Side-chain swaps in a minibinder against a bacterial quinone oxidoreductase

The starting design was a 75-residue minibinder that laid two helices against a bacterial FMN-dependent NADH:quinone oxidoreductase. All structures and changes in binding described here were predicted by computation, not measured.

Target sequence: MQDILYIRSSPRGADSISGQIADELVQRLMEQQPGSGLKLRDLATQPVPHIDALFASGTLKPAEQRSAAEVDALRLSDSLLEEVRQAQHIVVAAAMVNFSIPSTLKVWIDQLMRLGLAFHYTAEGPAGLLGGRRLYLVLARGSAYGPGRGDWDFQQSYLRKIFSFMGIDEQQLILIEPTLAGEDRAAEALASARARIAEITSQARAEA

Starting binder: GNRFAYEQLAALEAWLPKLFPKLARARREARRIGLRDKTERGRRAREAVADTEAGIAHAQNMIGVFRDFLRKNPD

Here is the predicted structure of the unmutated complex.
């Protein structure tokens, strides 16, 4: 049983600022929970396929009514959901791409968004089904998106919303901004992110 | 059959009517505080309006999706 699911998504791979900081966070979490398992998915090097019409039609049907083709189209999604269910900690590293998230990360989210498995509808509205785990968002962006610029930050707003929609409401945010406004400001952003890691992992240790 | 799809449609059809009075209340609160209020309280009030509007649009869309599915896949 794995305790940590780690999703890397930056197209820059090893040079990724979000990946470097997320690596450090994961290492700290593992040090505090000896024997914890790690499942790493690097979506930049091993992307998941796009959803298609068979995926869409299959998700509306109960499993016993699906065609063989619809079952095949959903097989990876079933596996990815099981990885999420087995994790107590989910670490997602993302660079900002066009005000939002990398396309490979979006496809991974699409594979998770299963009606009846990740969320469903009730008379009081949608309800997520993947609660009981903690999300850590490690987000890098070239500019700062603080007060007065929040409307342009579709990276943070989308990720927080979509995971909350699936019931993952315990979210820790590590922002690395700005990374492209000069070396001094980039160094300050990294130092702030590392201080945030220490804060987050100190809290997790106390709760254990 | 299509029991799950019918149950999800029924849930959405029960949820959508609850959103209209919620929107009316959110709009009244945002106007009471001031639609141009720059404080965090003003921001949260306008977000409640926008969130409720998005909920209505989402519920309407999903009702359409399930109705279309059930029309194309009769028991």
């Amino acid at each position: 049983m794995q305790d940590i699911l780690y999703i890397r998504s930056s197209p820059r791979g090893a040079d990724s600022i979000s990946g470097q900081i997320a690596d450090e966070l994961v290492q700290r979490l593992m040090e505090q929970q000896p024997g914890s398992g790690l499942k790493l998915r690097d979506l930049a090097t091993q992307p998941v396929p796009h959803i298609d019409a068979l995926f869409a039609s299959g998700t509306l049907k109960p499993a016993e009514q699906r065609s063989a083709a619809e079952v095949d189209a959903l097989r990876l999604s079933d596996s990815l959901l099981e990885e999420v269910r087995q994790a107590q900690h989910i670490v997602v590293a993302a660079a900002m791409v066009n005000f939002s998230i990398p396309s490979t990360l979006k496809v991974w989210i699409d594979q998770l968004m299963r009606l009846g498995l990740a969320f469903h509808y009730t008379a009081e509205g949608p309800a997520g089904l993947l609660g009981g785990r903690r999300l850590y968002l490690v987000l890098a962006r070239g500019s700062a998106y603080g007060p007065g610029r929040g409307d342009w930050d579709f990276q943070q707003s989308y990720l927080r919303k979509i995971f909350s929609f699936m019931g993952i409401d315990e979210q820790q945010l590590i922002l690395i901004e700005p990374t492209l406004a000069g070396e001094d400001r980039a160094a300050e952003a990294l130092a702030s992110a590392r201080a945030r890691i220490a804060e987050i992992t100190s809290q997790a240790r106390a709760e254990a | 059959g299509n029991r799950f799809a019918y149950e999800q449609l029924a849930a959405l059809e029960a949820w959508l009517p609850k959103l209209f009075p919620k929107l009316a209340r959110a709009r009244r609160e945002a106007r009471r505080i001031g639609l141009r209020d720059k404080t965090e309280r003003g921001r949260r009030a306008r977000e409640a309006v926008a969130d409720t509007e998005a909920g209505i649009a989402h519920a309407q869309n999903m009702i359409g999706v399930f109705r279309d599915f059930l029309r194309k896949n009769p028991d």

Binder residues Gln8, Ala11 and Leu12 on the first helix, and His58 and Met62 on the second, gathered around target Tyr121. Binder Ala14, Trp15 and Lys18 met the adjoining target stretch from Ala123 to Pro126, while binder Phe4, Phe66 and Phe69 covered a patch formed by target Leu60, Lys61 and Leu115. Each mutant of the binder was compared with its parent, the best design up to that point.

The first mutant changed Gln8 to Asn and Ala11 to Pro. Gln8 had hydrogen-bonded to the backbone of target Tyr121, and Ala11 had rested on target Tyr121 and Thr122. The predicted effect was neutral, and the parent stayed. The shorter Asn lost the bond and met target Leu115, while Pro kept alanine's contacts. New packing by binder Phe4 may have offset losses at binder Met62 and Phe69.

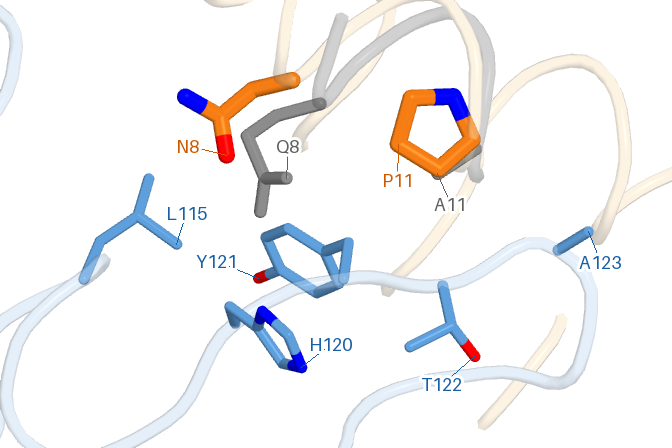
Gln8 to Asn and Ala11 to Pro beside target Leu115 and His120 to Ala123, with old side chains gray, new ones orange and target residues blue. Throughout, dashed lines are the polar contacts of just the one model drawn; the text follows the consensus of the predictions, so the two can differ.

Next, Ala11 to Gly removed the methyl group on target Tyr121 and Thr122, and Phe69 to Leu replaced a ring that lay against target Leu60 and Lys61. This mutant was a poorer predicted binder. Gly only grazed the target, and Leu reached target Leu60 alone, so lost nonpolar surface was a likely cause.

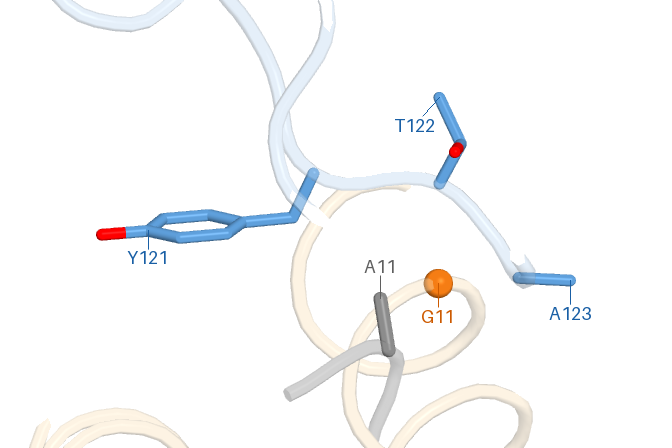
Ala11 to Gly beside target Tyr121, Thr122 and Ala123.

Ile33 to Ser, away from the interface, came with Phe66 to Leu, where the ring had touched target Leu60 and Leu115. The pair was computed to be favorable and was carried forward. Leu66 made only faint contact, but binder Gln8 gained packing against target Leu115 and His120. The contacts did not clearly explain the gain, and neither swap could be credited alone.

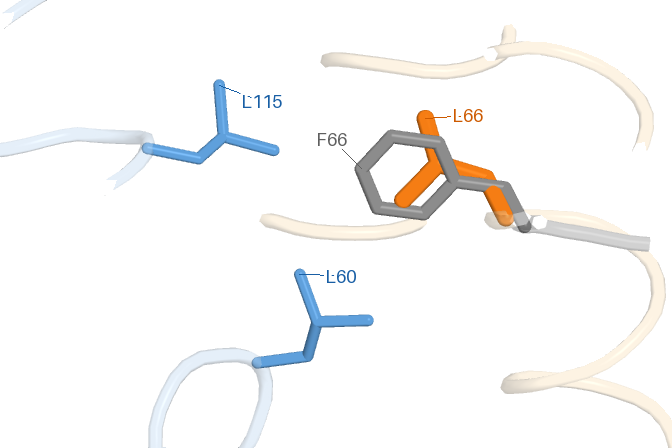
Phe66 to Leu beside target Leu60 and Leu115.

Another mutant combined Leu12 to Met, Lys18 to Leu, His58 to Met and Met62 to Ile. Lys18 had formed a salt bridge with target Glu124 and a hydrogen bond to the backbone of target Ala123. The others had touched target Tyr121, His58 with a hydrogen bond. The predicted effect was strongly negative. No reliable binding mode emerged, perhaps because nonpolar side chains could not replace those polar links.

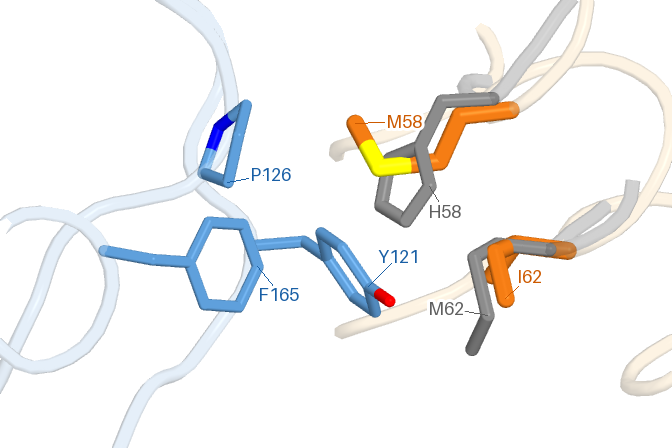
His58 to Met and Met62 to Ile near target Tyr121, Pro126 and Phe165.

Gln8 to Lys, Leu12 to Asn, Lys18 to Glu and Phe69 to Tyr together altered partners of target Tyr121, Glu124 and Leu60. The set was expected to reduce affinity greatly. The binder could not be placed with confidence, although a negative charge facing target Glu124 was a plausible liability.

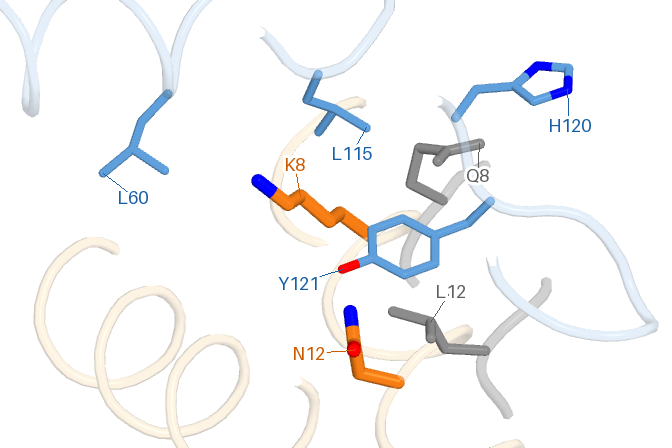
Gln8 to Lys and Leu12 to Asn near target Leu60, Leu115, His120 and Tyr121.

Gly1 to Ser and Asn2 to Ile, at a tip that skimmed target Pro62 and Gln65, were joined by Lys18 to Ile and Phe69 to Gln, at the contacts with target Glu124 and Lys61. The result was a far poorer predicted binder. Ser1 settled against target Pro62, but Ile18 lost both polar links and Gln69 no longer reached target Lys61. Those losses probably dominated.

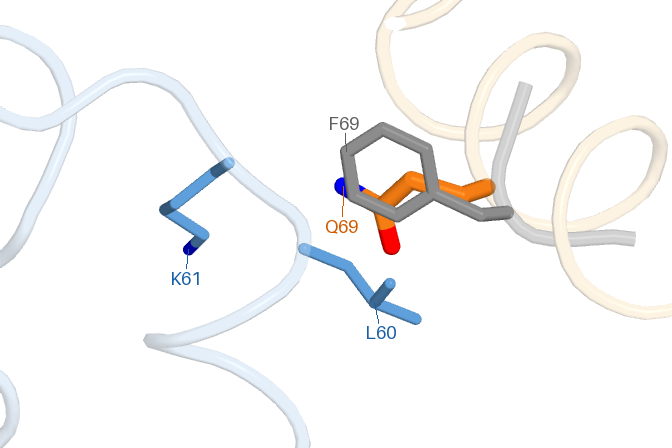
Phe69 to Gln beside target Leu60 and Lys61.

Ala26 to Leu and Arg41 to Glu changed helical positions with no lasting target contact. Predicted binding was about the same, and the parent was kept. The new side chains also stayed clear of the target, which likely explained the tolerance.

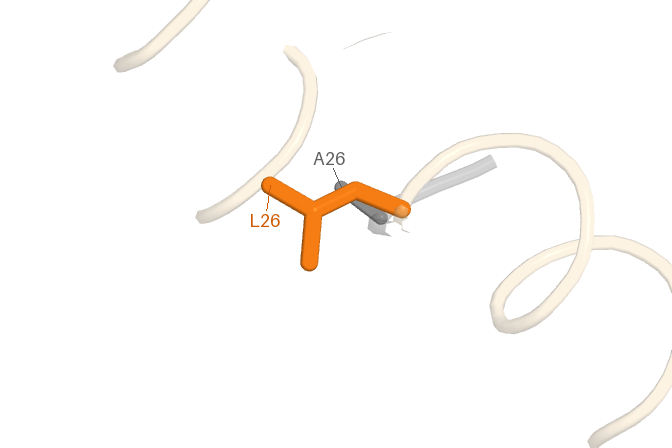
Ala26 to Leu, with no target residue close enough to draw.

Ala5 to Leu, Leu35 to Pro and Arg36 to His altered positions that had not engaged the target, while Leu66 to Phe replaced a light touch on target Leu60 and Leu115. This mutant was a better predicted binder and became the parent. Leu5 now lay against target Leu60, and the restored Phe66 spanned target Leu60, Leu115 and Tyr121, though binder Met62 loosened from that tyrosine. Fuller hydrophobic coverage was the likely reason, but an indirect effect of the loop swaps at 35 and 36 could not be excluded.

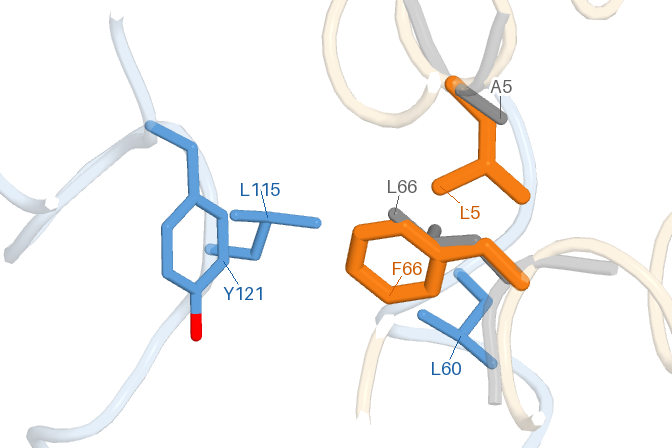
Ala5 to Leu and Leu66 to Phe beside target Leu60, Leu115 and Tyr121.

Ala11 to Arg, Leu12 to Ala, Ala14 to Trp and Lys18 to Glu remodelled the face that met target Tyr121 through Glu124. Together they were computed to be highly unfavorable. Arg11 hydrogen-bonded to the backbone of target Tyr121, and binder Asp51 gained a salt bridge to target Lys161. However, Glu18 lost contact, and neither Trp14 nor Trp15 of the binder sat firmly on target Ala123. The new bonds apparently could not make up for a looser hold on this loop.

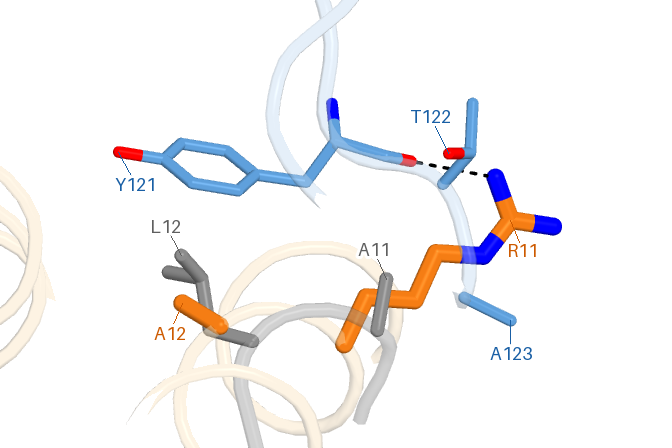
Ala11 to Arg and Leu12 to Ala beside target Tyr121, Thr122 and Ala123.

Ala30 to Val and Lys72 to Gln involved one position outside the interface on each helix. Expected affinity hardly moved, and neither swap was retained. Neither new residue reached the target, and the loss of packing between binder Trp15 and target Ala123 seemed to cost little.

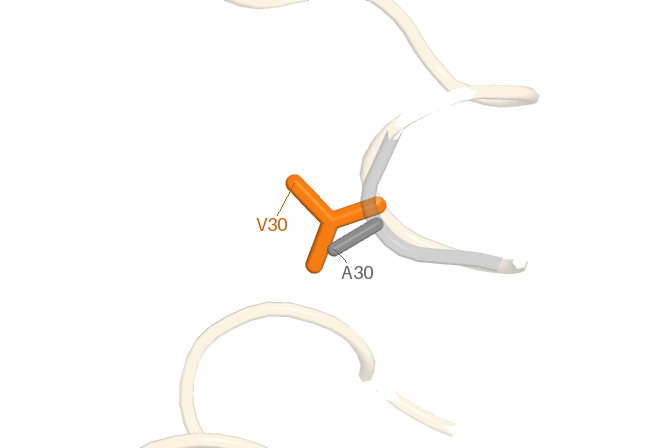
Ala30 to Val, with no target residue within drawing range.

The next mutant carried Gly1 to Leu, Phe4 to Arg, Ala14 to Thr and Lys18 to Met. Gly1 had brushed target Gln65, Phe4 had covered target Leu115 and Gly116, and the other two had met target Ala123. The predicted effect was negative. Leu1 leaned on target Gln65 and Thr14 kept its partner, but Arg4 disengaged and uncharged Met18 could form no salt bridge. Either loss could have been responsible.

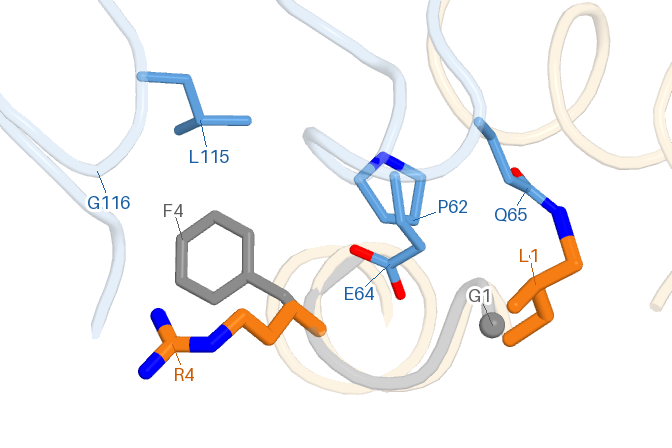
Gly1 to Leu and Phe4 to Arg near target Pro62, Glu64, Gln65, Leu115 and Gly116.

Arg3 to Glu and Lys72 to Gln removed positive charges that had no steady target partner. The pair was computed to be neutral, leaving the parent in place. Contacts were unchanged, suggesting that charge mattered little at these sites.

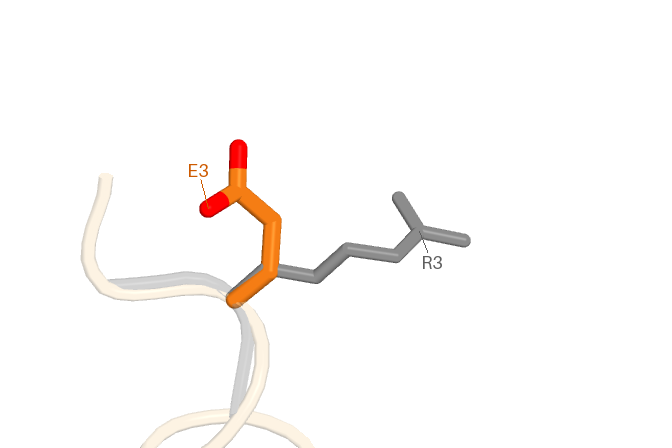
Arg3 to Glu, with no target residue near enough to show.

Leu12 to Asn and Trp15 to Met came with Met62 to Phe and Asp75 to Glu. Leu12 had touched target Tyr121, Trp15 had lain along target Ala123 to Pro126, and the others had made only glancing contact. A large reduction in affinity was expected. Met15 reached only target Gly125 and Pro126, and Asn12 set a polar amide against the tyrosine, while the other two stayed marginal. Poorer nonpolar coverage probably accounted for the drop.

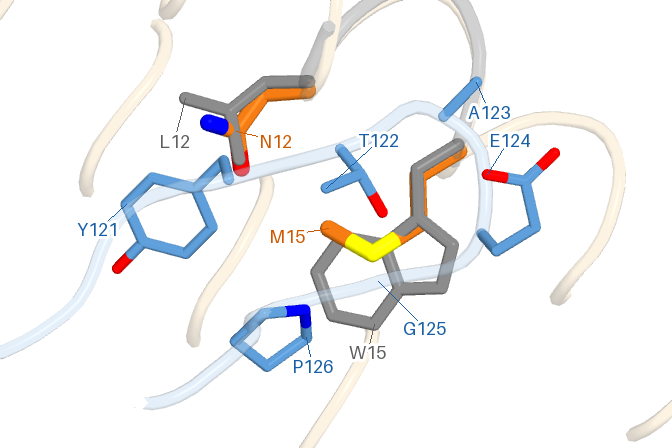
Leu12 to Asn and Trp15 to Met along target Tyr121 to Pro126.

Leu5 to Tyr and Gln8 to Arg enlarged one residue resting on target Leu60 and another nestled among target Leu115, His120 and Tyr121. This mutant was a much poorer predicted binder. Tyr5 moved to target Pro62 and Gln65, Arg8 kept only target Leu115, and binder Phe4 and Phe66 both left that leucine. The bulkier side chains may have pushed the binder out of register.

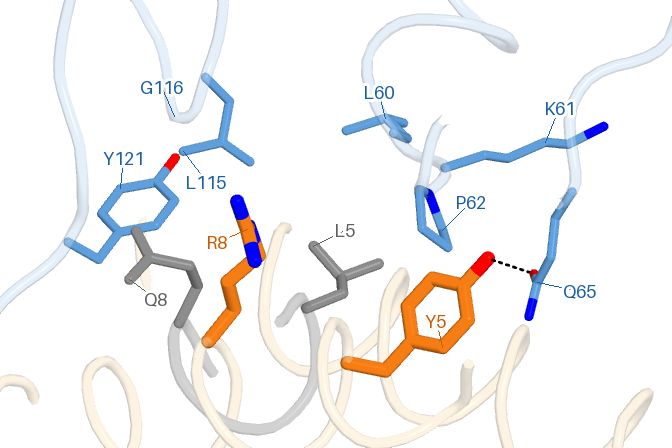
Leu5 to Tyr and Gln8 to Arg near target Leu60, Pro62, Gln65, Leu115 and Tyr121.

Tyr6 to Arg and Arg28 to Ala replaced first-helix residues that made no sustained contact with the target. The predicted effect was negligible, and the parent stood. Neither replacement engaged the target, which presumably explained the indifference.

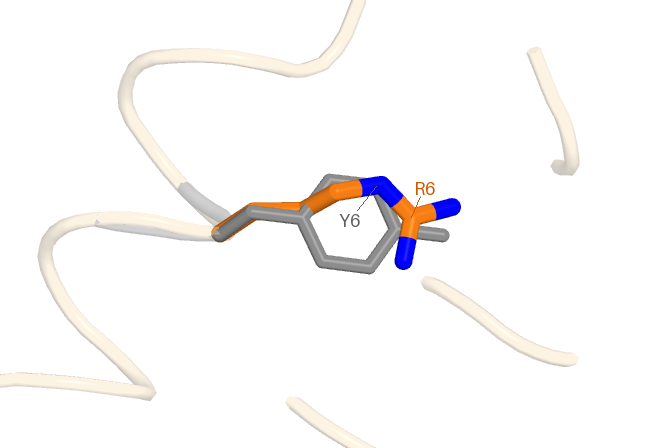
Tyr6 to Arg, with no target residue close enough to appear.

Phe4 to Leu, Leu5 to Lys and Phe66 to Tyr changed the cluster over target Leu60 and Leu115, alongside Asp75 to Asn near target Gln65. The predicted effect was sharply negative. Lys5 hydrogen-bonded to the backbone of target Leu60, but Leu4 lost contact and Tyr66 kept only target Leu115. A more polar cluster apparently suited this greasy patch less well.

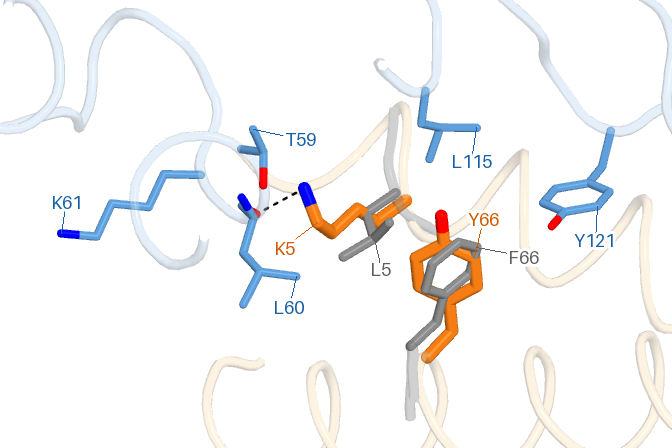
Leu5 to Lys and Phe66 to Tyr near target Thr59, Leu60, Lys61, Leu115 and Tyr121.

The best design overall carried Ala5 to Leu, Ile33 to Ser, Leu35 to Pro and Arg36 to His, with Phe66 restored. It was a far better predicted binder than the starting design, and its interface was modelled with confidence.

Final binder: GNRFLYEQLAALEAWLPKLFPKLARARREARRSGPHDKTERGRRAREAVADTEAGIAHAQNMIGVFRDFLRKNPD

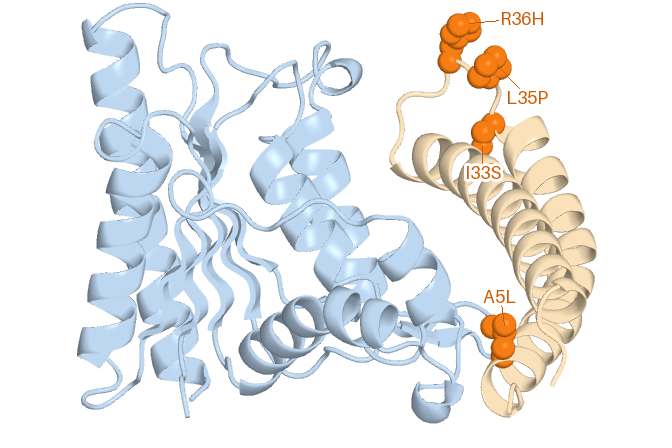
The whole final complex, with the target pale blue, the binder pale orange and side chains that differ from the start as orange spheres.

The predictions favored a binder that held three neighboring parts of this target. Over target Leu60, Lys61 and Leu115, they preferred a hydrophobic cluster of binder Phe4, Leu5, Phe66 and Phe69, although Leu66 also appeared in an improved mutant. Around target Tyr121, they favored small Ala11, nonpolar Leu12 and hydrogen-bonding Gln8 and His58 on the binder. Along target Ala123 to Pro126, they favored the binder's compact Ala14, broad Trp15 ring and positive Lys18, the last paired with target Glu124.

Every mutant that replaced binder Lys18, Leu12 or Phe69 was a poorer predicted binder, as were those with a positive charge at binder position 4, 5, 8 or 11. These were the swaps the predictions argued against, though none was tested alone. Swaps confined to positions off the interface made little predicted difference.